A tyrosine on a strand of the target sits at the heart of this site, where two binding loops of a nanobody (VHH) meet it. The target is 7,8-dihydroneopterin aldolase from Fulvivirga.

Target sequence: MGKITLEGLAFYSYHGYHAVERENGNHFELNITVDTDFSDAAENDDLAKTVDYEKLYAIAKTEMANTSKLLEHVVNNIGKRILKEEGVNEVEVSLSKFNPPINGECKRATVSMKFRH

Starting nanobody: DVQLVESGGGLVQAGGSLRLSCAASGFTFSKNNMYWGRQAPGKGREWVSGIFLNDGFTAYASSVKGRFTISRDNAKNTLYLQMNNLKPEDTALYYCAKELEKKAVTLGGAGNAYWGQGTQVTVSS

Computed backbone of the complex, before any changes:
Amino acid sequence: MGKITLEGLAFYSYHGYHAVERENGNHFELNITVDTDFSDAAENDDLAKTVDYEKLYAIAKTEMANTSKLLEHVVNNIGKRILKEEGVNEVEVSLSKFNPPINGECKRATVSMKFRH
Amino acid sequence: DVQLVESGGGLVQAGGSLRLSCAASGFTFSKNNMYWGRQAPGKGREWVSGIFLNDGFTAYASSVKGRFTISRDNAKNTLYLQMNNLKPEDTALYYCAKELEKKAVTLGGAGNAYWGQGTQVTVSS
């Protein structure tokens, strides 16, 4: 059992509970880790025997384009959709909003979820 | 009508500097994310830099980070790209772009945007 990680996927997106957030947007970072058995792919140099991280990125782009109020909703949608991909046993999705509007100095707010069958 | 008019291109020796300008009209400049892109001969258009509404956040392609600086002057409806330590591989037609809709964009990817006509930058050895 191995892990494939896309780390530091950068987006400018409009997710946010407050209307001003959805108007102005924010910088976000998305991290995705999948657990999969890629032993055949590793042995035989065969992309068809592993999870294609370009597909993971395509899923992330699609879901990030759909503006949501809650980061939890975005993470849930991404995680559930990736879990449906062939060979994926477990998914961890982490979404960070930089400089969140919390009336104080805060570098980022992060929502993280794990998904398994 | 949306208009984006780029200027400031030219011929420059490697190691030199140029400052590009983009005069914008036909939309509320201060309420839009703005980008620079470029297209080298025989290649597709690539995203170079963006400046965003939230706190003036800026982002750069890895190939130009540390050498190029994007800025904007909302009073003059003008976008700028300061290009320092230019290399022959920076030779391209440089485009200003305006976002078309408020949807998530991949930093480093060209989203759905309105592009100007471009200004030529040629870097000689």
């Amino acid at each position: 059992m191995g892990k494939i990680t896309l780390e530091g996927l950068a987006f400018y997106s409009y997710h946010g509970y407050h209307a001003v957030e959805r108007e102005n947007g924010n910088h976000f970072e998305l991290n995705i880790t999948v657990d999969t058995d890629f032993s055949d792919a590793a042995e035989n140099d065969d992309l068809a025997k592993t999870v294609d991280y370009e597909k993971l990125y395509a899923i992330a782009k699609t879901e990030m384009a759909n503006t949501s109020k809650l980061l939890e909703h975005v993470v849930n949608n991404i995680g559930k959709r990736i879990l449906k991909e062939e060979g994926v046993n477990e998914v961890e999705v982490s979404l960070s909003k930089f400089n969140p509007p919390i009336n104080g100095e805060c570098k980022r707010a992060t929502v993280s979820m794990k998904f398994r069958h | 009508d949306v208009q984006l008019v780029e200027s400031g291109g030219g011929l420059v020796q490697a190691g030199g500097s140029l400052r590009l300008s983009c005069a914008a009209s036909g939309f509320t400049f201060s309420k839009n994310n703005m980008y620079w892109g470029r297209q080298a001969p025989g290649k597709g258009r690539e995203w170079v830099s963006g400046i965003f509404l939230n706190d003036g956040f800026t982002a750069y392609a890895s190939s130009v980070k540390g050498r190029f600086t994007i800025s904007r002057d909302n009073a003059k409806n003008t976008l700028y790209l300061q290009m320092n330590n230019l290399k022959p591989e920076d030779t391209a037609l440089y485009y200003c772009a305006k976002e078309l809709e408020k949807k998530a964009v991949t930093l480093g990817g060209a989203g759905n945007a309105y592009w100007g006509q471009g200004t030529q930058v040629t870097v000689s050895s």

All structures and effects described here come from computation, and none from experiment. Residues are numbered sequentially along each chain, without an antibody numbering scheme. Each step edits the working design, meaning the best binder so far, and is compared with it.

At the start, the binder's CDR2 gathers Phe52, Asn54 and Phe57 around that tyrosine, target Tyr12. In CDR3, Val105 and Ile's isomer leucine at position 107 pair their backbones with the same strand, at target Tyr12 and Ala10. In the adjoining loop, target Tyr14 meets binder Asn33, Glu99 and Lys102.

## Step 1: K102Y

K102Y, in CDR3, is predicted to destabilize the complex. Binder Lys102 lies against target Tyr14 and hydrogen bonds to the backbone of target Glu23. The variant cannot be placed reliably, so its contacts are unknown, but a rigid ring may be a poor substitute for a flexible chain ending in an amine. Lysine stays.

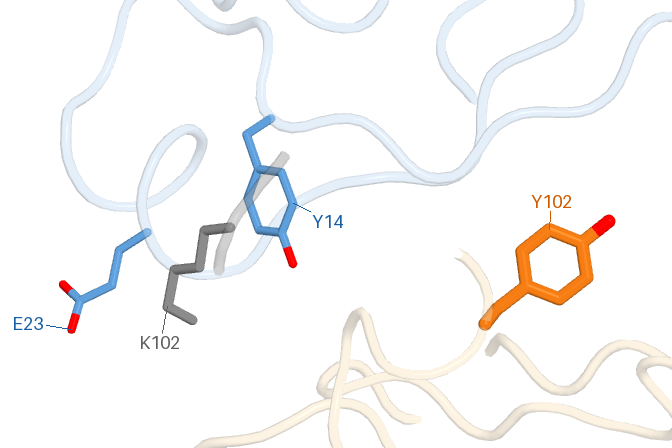
K102Y near target Tyr14 and Glu23, with the variant laid onto the earlier pose, the old side chain in gray, the new one in orange and target residues in blue. The close-ups each come from a single predicted structure, whose polar contacts are dashed; the text follows the consensus of the predictions, so the two can differ.

## Step 2: K102S

The prediction for K102S is also a destabilized complex, and the edit is dropped. Again the binding geometry is uncertain. Serine can donate a hydrogen bond, but it is uncharged and probably too short to span target Tyr14 and Glu23 as lysine does.

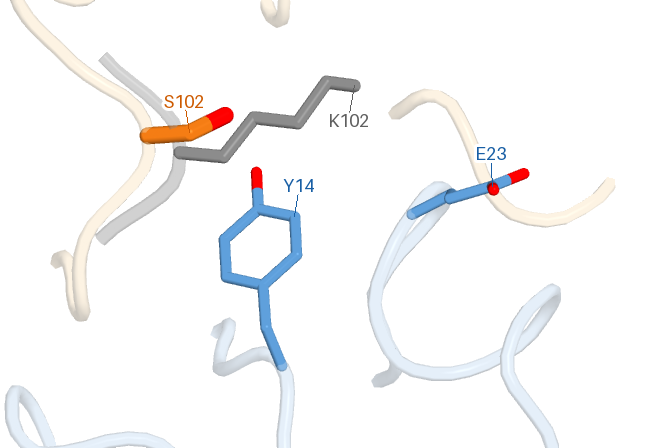
K102S beside target Tyr14 and Glu23.

## Step 3: N54K

N54K, in CDR2, is predicted to stabilize the complex and enters the working design. Like the asparagine, binder Lys54 rests against target Tyr12 and Asn26 and bonds to Tyr12 through its own backbone. It gives up hydrogen bonds to target Asn26 and the Gly25 backbone for one to the backbone of target Asn99. The longer side chain seems to reach a more favorable partner on another loop.

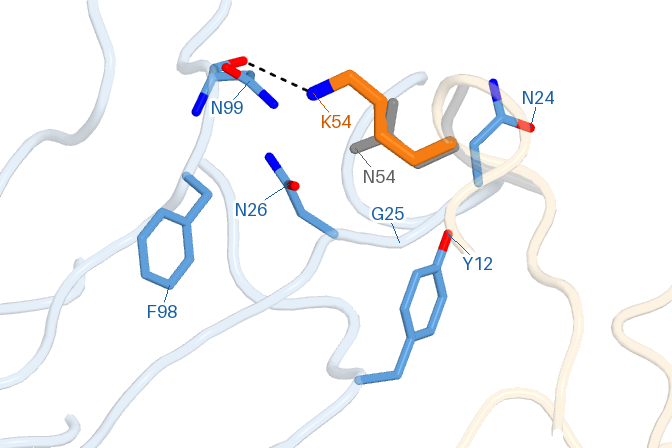
N54K among target Tyr12, Gly25, Asn26 and Asn99.

## Step 4: V105P

V105P, in CDR3, is predicted to destabilize the complex greatly, so valine remains. Binder Val105 shares a backbone hydrogen bond with target Tyr12. No dependable structure emerges for the variant, but proline lacks an amide hydrogen and constrains the chain, either of which could disrupt pairing with a strand.

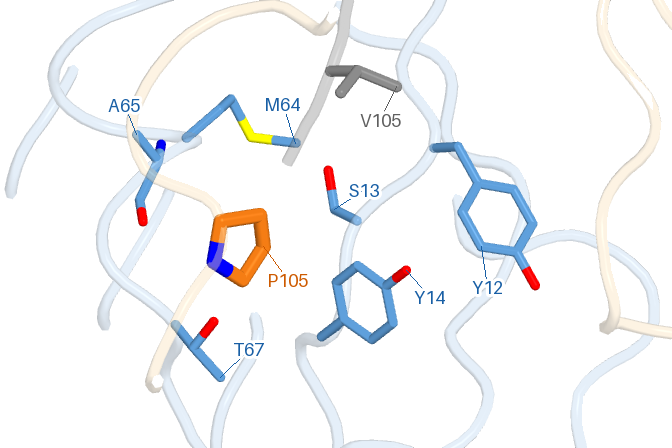
V105P laid onto the earlier pose, near target Tyr12, Ser13, Tyr14 and Ala65.

## Step 5: K102I

With K102I, the complex is predicted to be strongly destabilized, and the edit is set aside. The variant's placement is too uncertain to read contacts from. Isoleucine is branched and nonpolar, and its side chain cannot replace the hydrogen bond from lysine to the backbone of target Glu23.

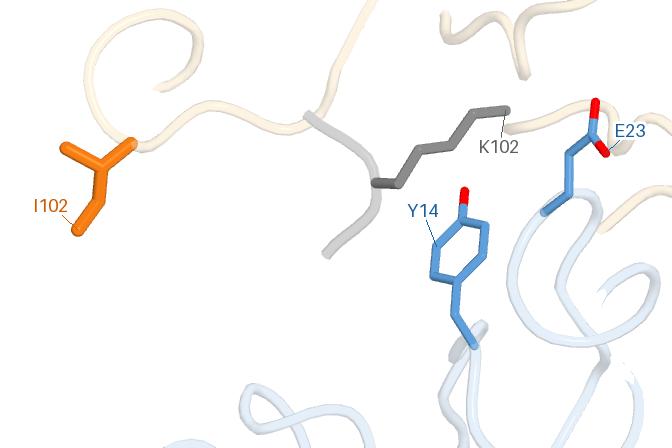
K102I laid onto the earlier pose, with target Tyr14 and Glu23.

## Step 6: F57Q

F57Q, in CDR2, is predicted to destabilize the complex. Binder Phe57 touches the rings of target Tyr12 and His27, whereas glutamine only hydrogen bonds to His27. Elsewhere, binder Asn33 gains contact with target Tyr12 and binder Phe52 with target His27, while binder Ala104 leaves target Ser13. The gains apparently do not repay the lost aromatic packing, and phenylalanine is kept.

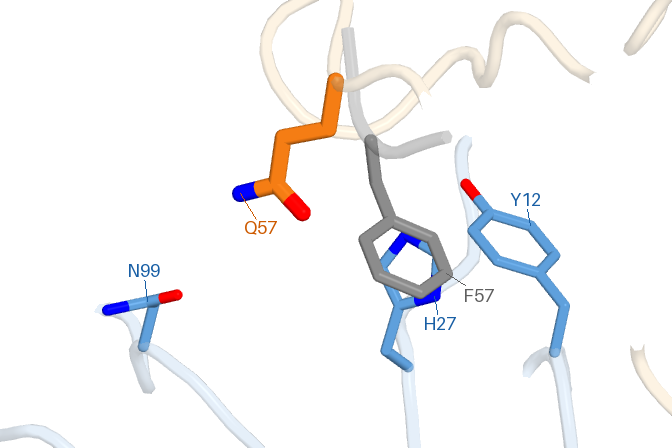
F57Q with target Tyr12, His27 and Asn99.

## Step 7: L107I

The CDR3 edit L107I is predicted to stabilize the complex and is carried forward. Isoleucine preserves leucine's backbone bond with target Ala10 and its packing against target Ala10 and Phe11, and it also reaches target His27. Binder Asn33 settles against target Tyr12 as well. Since the two side chains are similar in size and hydrophobicity, shape is the likely difference.

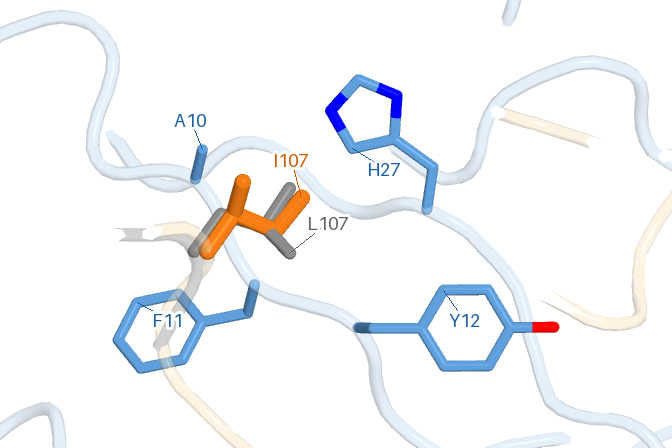
L107I beside target Ala10, Phe11, Tyr12 and His27.

## Step 8: N32Y

N32Y, in CDR1, joins the working design because it is predicted to stabilize the complex. Neither residue makes lasting contact with the target. Binder Ile107 trades its contact with target His27 for one with target Tyr12, but the contacts do not clearly explain the gain.

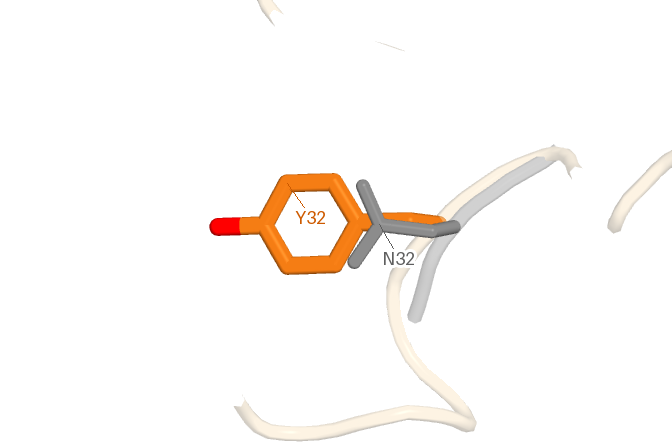
N32Y, with no target residue near enough to draw.

## Step 9: A104G

A104G, in CDR3, is predicted to stabilize the complex and is retained. Alanine sits against target Ser13 and Met64, whereas glycine forms a backbone-to-backbone hydrogen bond with target Ala65, at the end of a helix. Removing the methyl group may let the loop approach or turn as that bond requires. Binder Thr106 exchanges its packing against target Phe11, Tyr57 and Lys61 for a hydrogen bond to Tyr57, and binder Ile107 regains target His27.

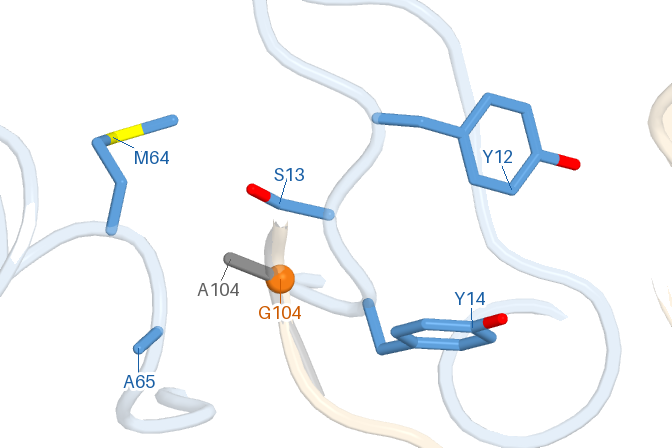
A104G near target Ser13, Met64 and Ala65.

## Step 10: N33A

A large destabilization of the complex is predicted for N33A, in CDR1. Binder Asn33 hydrogen bonds to target Tyr14 and leans on target Tyr12, while alanine holds neither. The binder shifts, and although its Glu99 now packs against target Tyr14, its Gly104 loses the bond to target Ala65 and its Ile107 leaves target His27. The asparagine, which stays, may help position the whole interface.

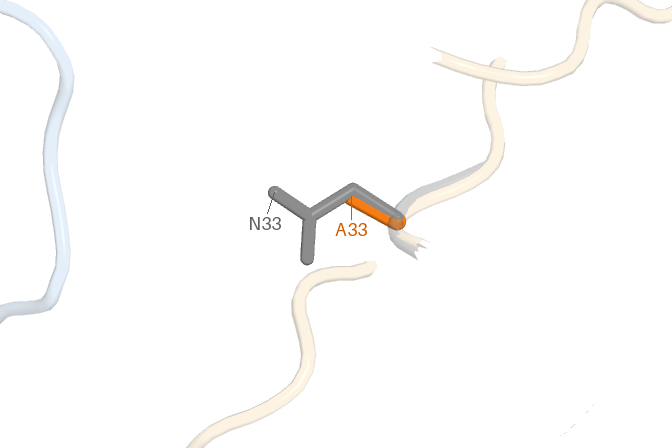
N33A, with the old binder laid onto the new pose and no target residue close enough to draw.

## Step 11: N33V

N33V is likewise predicted to destabilize the complex severely and is discarded. Valine has no persistent target contact, and the bond between binder Gly104 and target Ala65 disappears again. Because valine is close to asparagine in size, the missing amide is a likelier explanation for both losses than missing bulk.

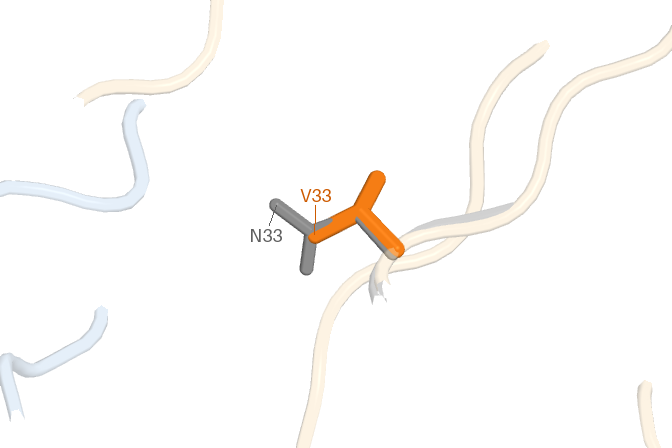
N33V, with the old binder overlaid on the new pose and no target residue within drawing range.

## Step 12: T106A+G109E

Together, the CDR3 edits T106A+G109E are predicted to stabilize the complex, and both are adopted. Binder Ala106 packs against target Phe11 in place of threonine's hydrogen bond to target Tyr57. Binder Glu109 forms a salt bridge with Lys61 on the target helix, where glycine had no regular partner, and binder Ile107 loses target His27. Both new pairings are chemically well matched, but their contributions cannot be separated.

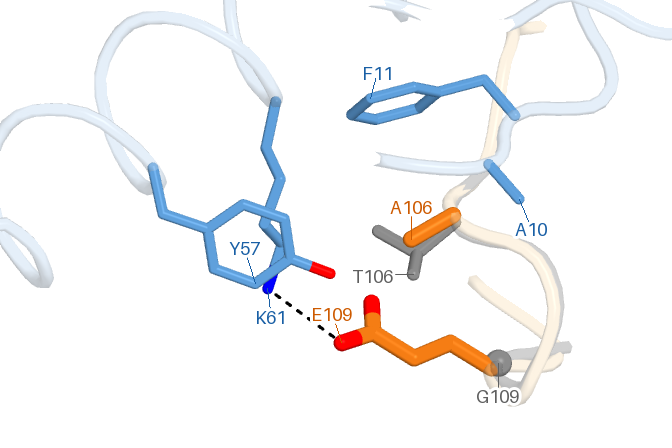
T106A+G109E with target Ala10, Phe11, Tyr57 and Lys61.

## Step 13: E99R

E99R, in CDR3, is predicted to leave stability about unchanged, so the working design keeps glutamate. Arginine loses the hydrogen bond to target Tyr14 and finds no lasting replacement, and binder Asn33 stops packing against target Tyr12. Neither contact appears essential, which suggests that Asn33 matters mainly through its own bond to Tyr14.

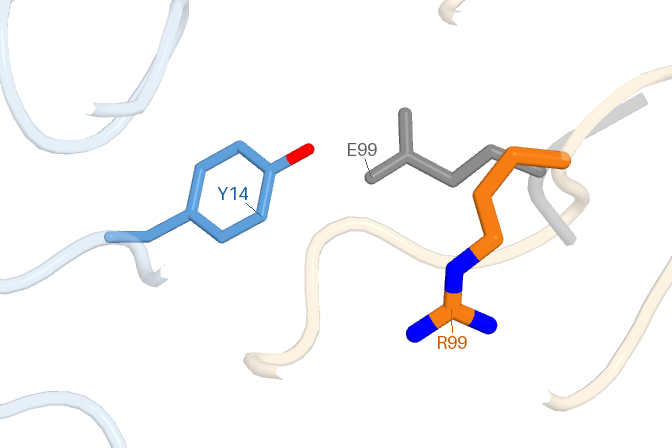
E99R beside target Tyr14.

## Step 14: I107Q

I107Q is predicted to destabilize the complex and is not kept. Glutamine retains the backbone bond and packing with target Ala10 but loses target Phe11 and Tyr12, while binder Phe52 gains target His27. These aromatic strand residues seem to prefer a hydrophobic neighbor to a polar amide.

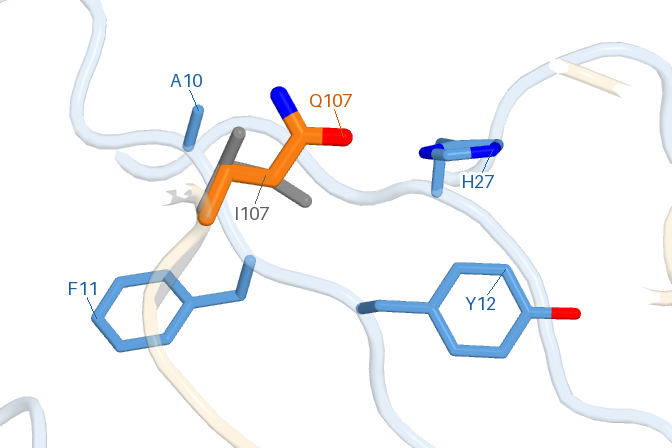
I107Q near target Ala10, Phe11, Tyr12 and His27.

## Step 15: K102W+K103L

The CDR3 pair K102W+K103L is predicted to destabilize the complex, so both lysines remain. In the working design, binder Lys102 now has a salt bridge to target Glu23 as well as the bond to its backbone. Tryptophan keeps only the packing against target Tyr14. Binder Lys103 rests on target Ala65, whereas leucine merely grazes target Tyr12, Tyr14 and Ala65. Binder Ile107 also loses target Tyr12. The result fits the earlier edits at position 102, though either change could contribute.

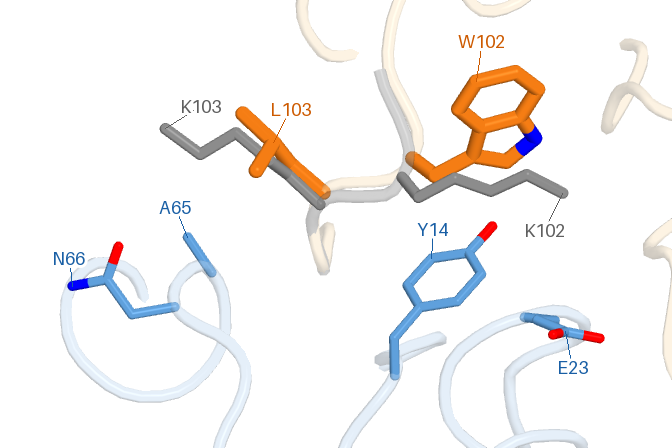
K102W+K103L with target Tyr14, Glu23, Ala65 and Asn66.

## Step 16: L53I

L53I, in CDR2, is predicted to be roughly neutral, and leucine stays. Both side chains lie against target Asn24, a contact that seems indifferent to where the chain branches.

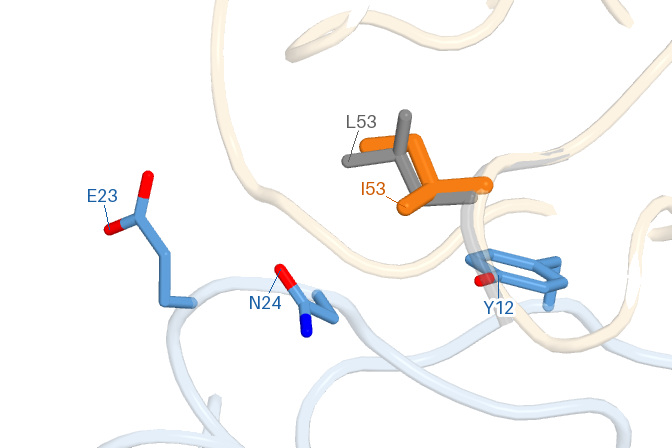
L53I beside target Tyr12, Glu23 and Asn24.

## Step 17: K102Y+G104M

In combination, K102Y+G104M is predicted to destabilize the complex sharply, and neither edit is kept. Binder Tyr102 touches target Tyr14 and Glu23 but lacks lysine's hydrogen bond and salt bridge. Binder Met104 contacts target Phe11, Ser13, Lys61, Met64 and Ala65, yet loses glycine's backbone bond. Binder Glu109 gains target Tyr57, while binder Leu53 and Ile107 lose target Asn24 and Tyr12, respectively. The added packing apparently cannot replace the polar bonds, although G104M is never tried alone and its share is unknown.

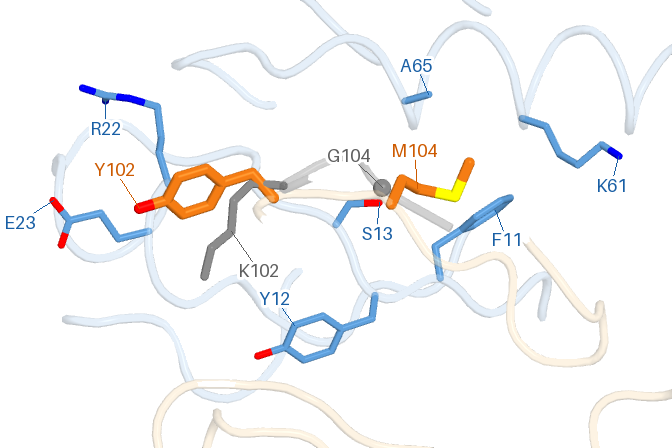
K102Y+G104M among target Phe11, Ser13, Glu23, Lys61 and Ala65.

## Step 18: L53V

With L53V, predicted stability is essentially the same, and the working design is unchanged. The smaller valine still reaches target Asn24, so the exact size of this aliphatic side chain appears to matter little.

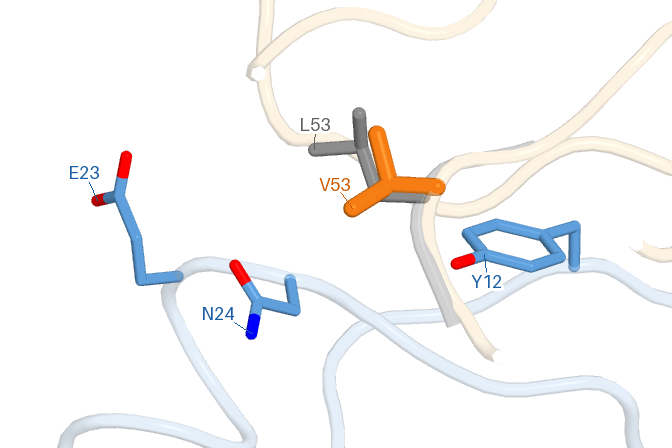
L53V near target Tyr12, Glu23 and Asn24.

## The resulting design

The best design overall carries N32Y+N54K+A104G+T106A+L107I+G109E, a combination predicted to stabilize the complex greatly relative to the start. Its interface is modelled with confidence.

Final sequence: DVQLVESGGGLVQAGGSLRLSCAASGFTFSKYNMYWGRQAPGKGREWVSGIFLKDGFTAYASSVKGRFTISRDNAKNTLYLQMNNLKPEDTALYYCAKELEKKGVAIGEAGNAYWGQGTQVTVSS

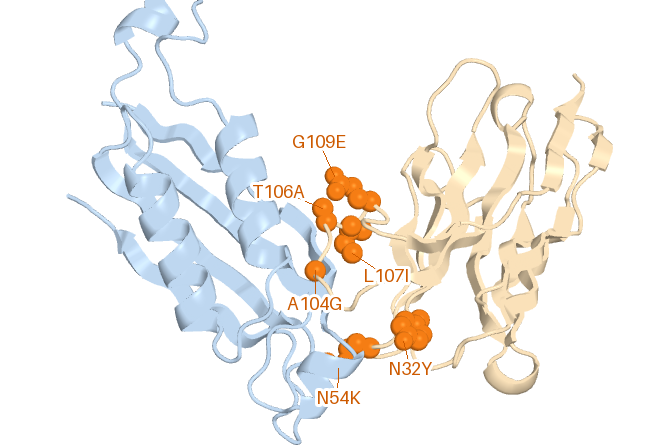
The whole final complex, with the target in pale blue, the binder in pale orange and side chains that differ from the start as orange spheres.

## What the predictions favor

The predictions favor a CDR3 that binds through its backbone, with Val105 and Ile107 paired to target Tyr12 and Ala10, and Gly104 to target Ala65. Hydrophobic side chains cover the target's strand residues: binder Phe52 and Phe57 on Tyr12, Phe57 also on His27, and Ile107 on Ala10, Phe11 and Tyr12.

Around this core, the preferred polar groups are binder Asn33 for target Tyr14, binder Lys102 for target Glu23, and binder Lys54 for the backbone of target Asn99. Binder Ala106 and Glu109 are favored as a pair, facing target Phe11 and Lys61, and binder Tyr32 helps for reasons the contacts leave open. Binder position 53 accepts leucine, isoleucine or valine, and position 99 tolerates arginine.

In the binder, the predictions argue against proline at 105, small nonpolar residues at 33, glutamine at 57 or 107, and uncharged replacements for Lys102.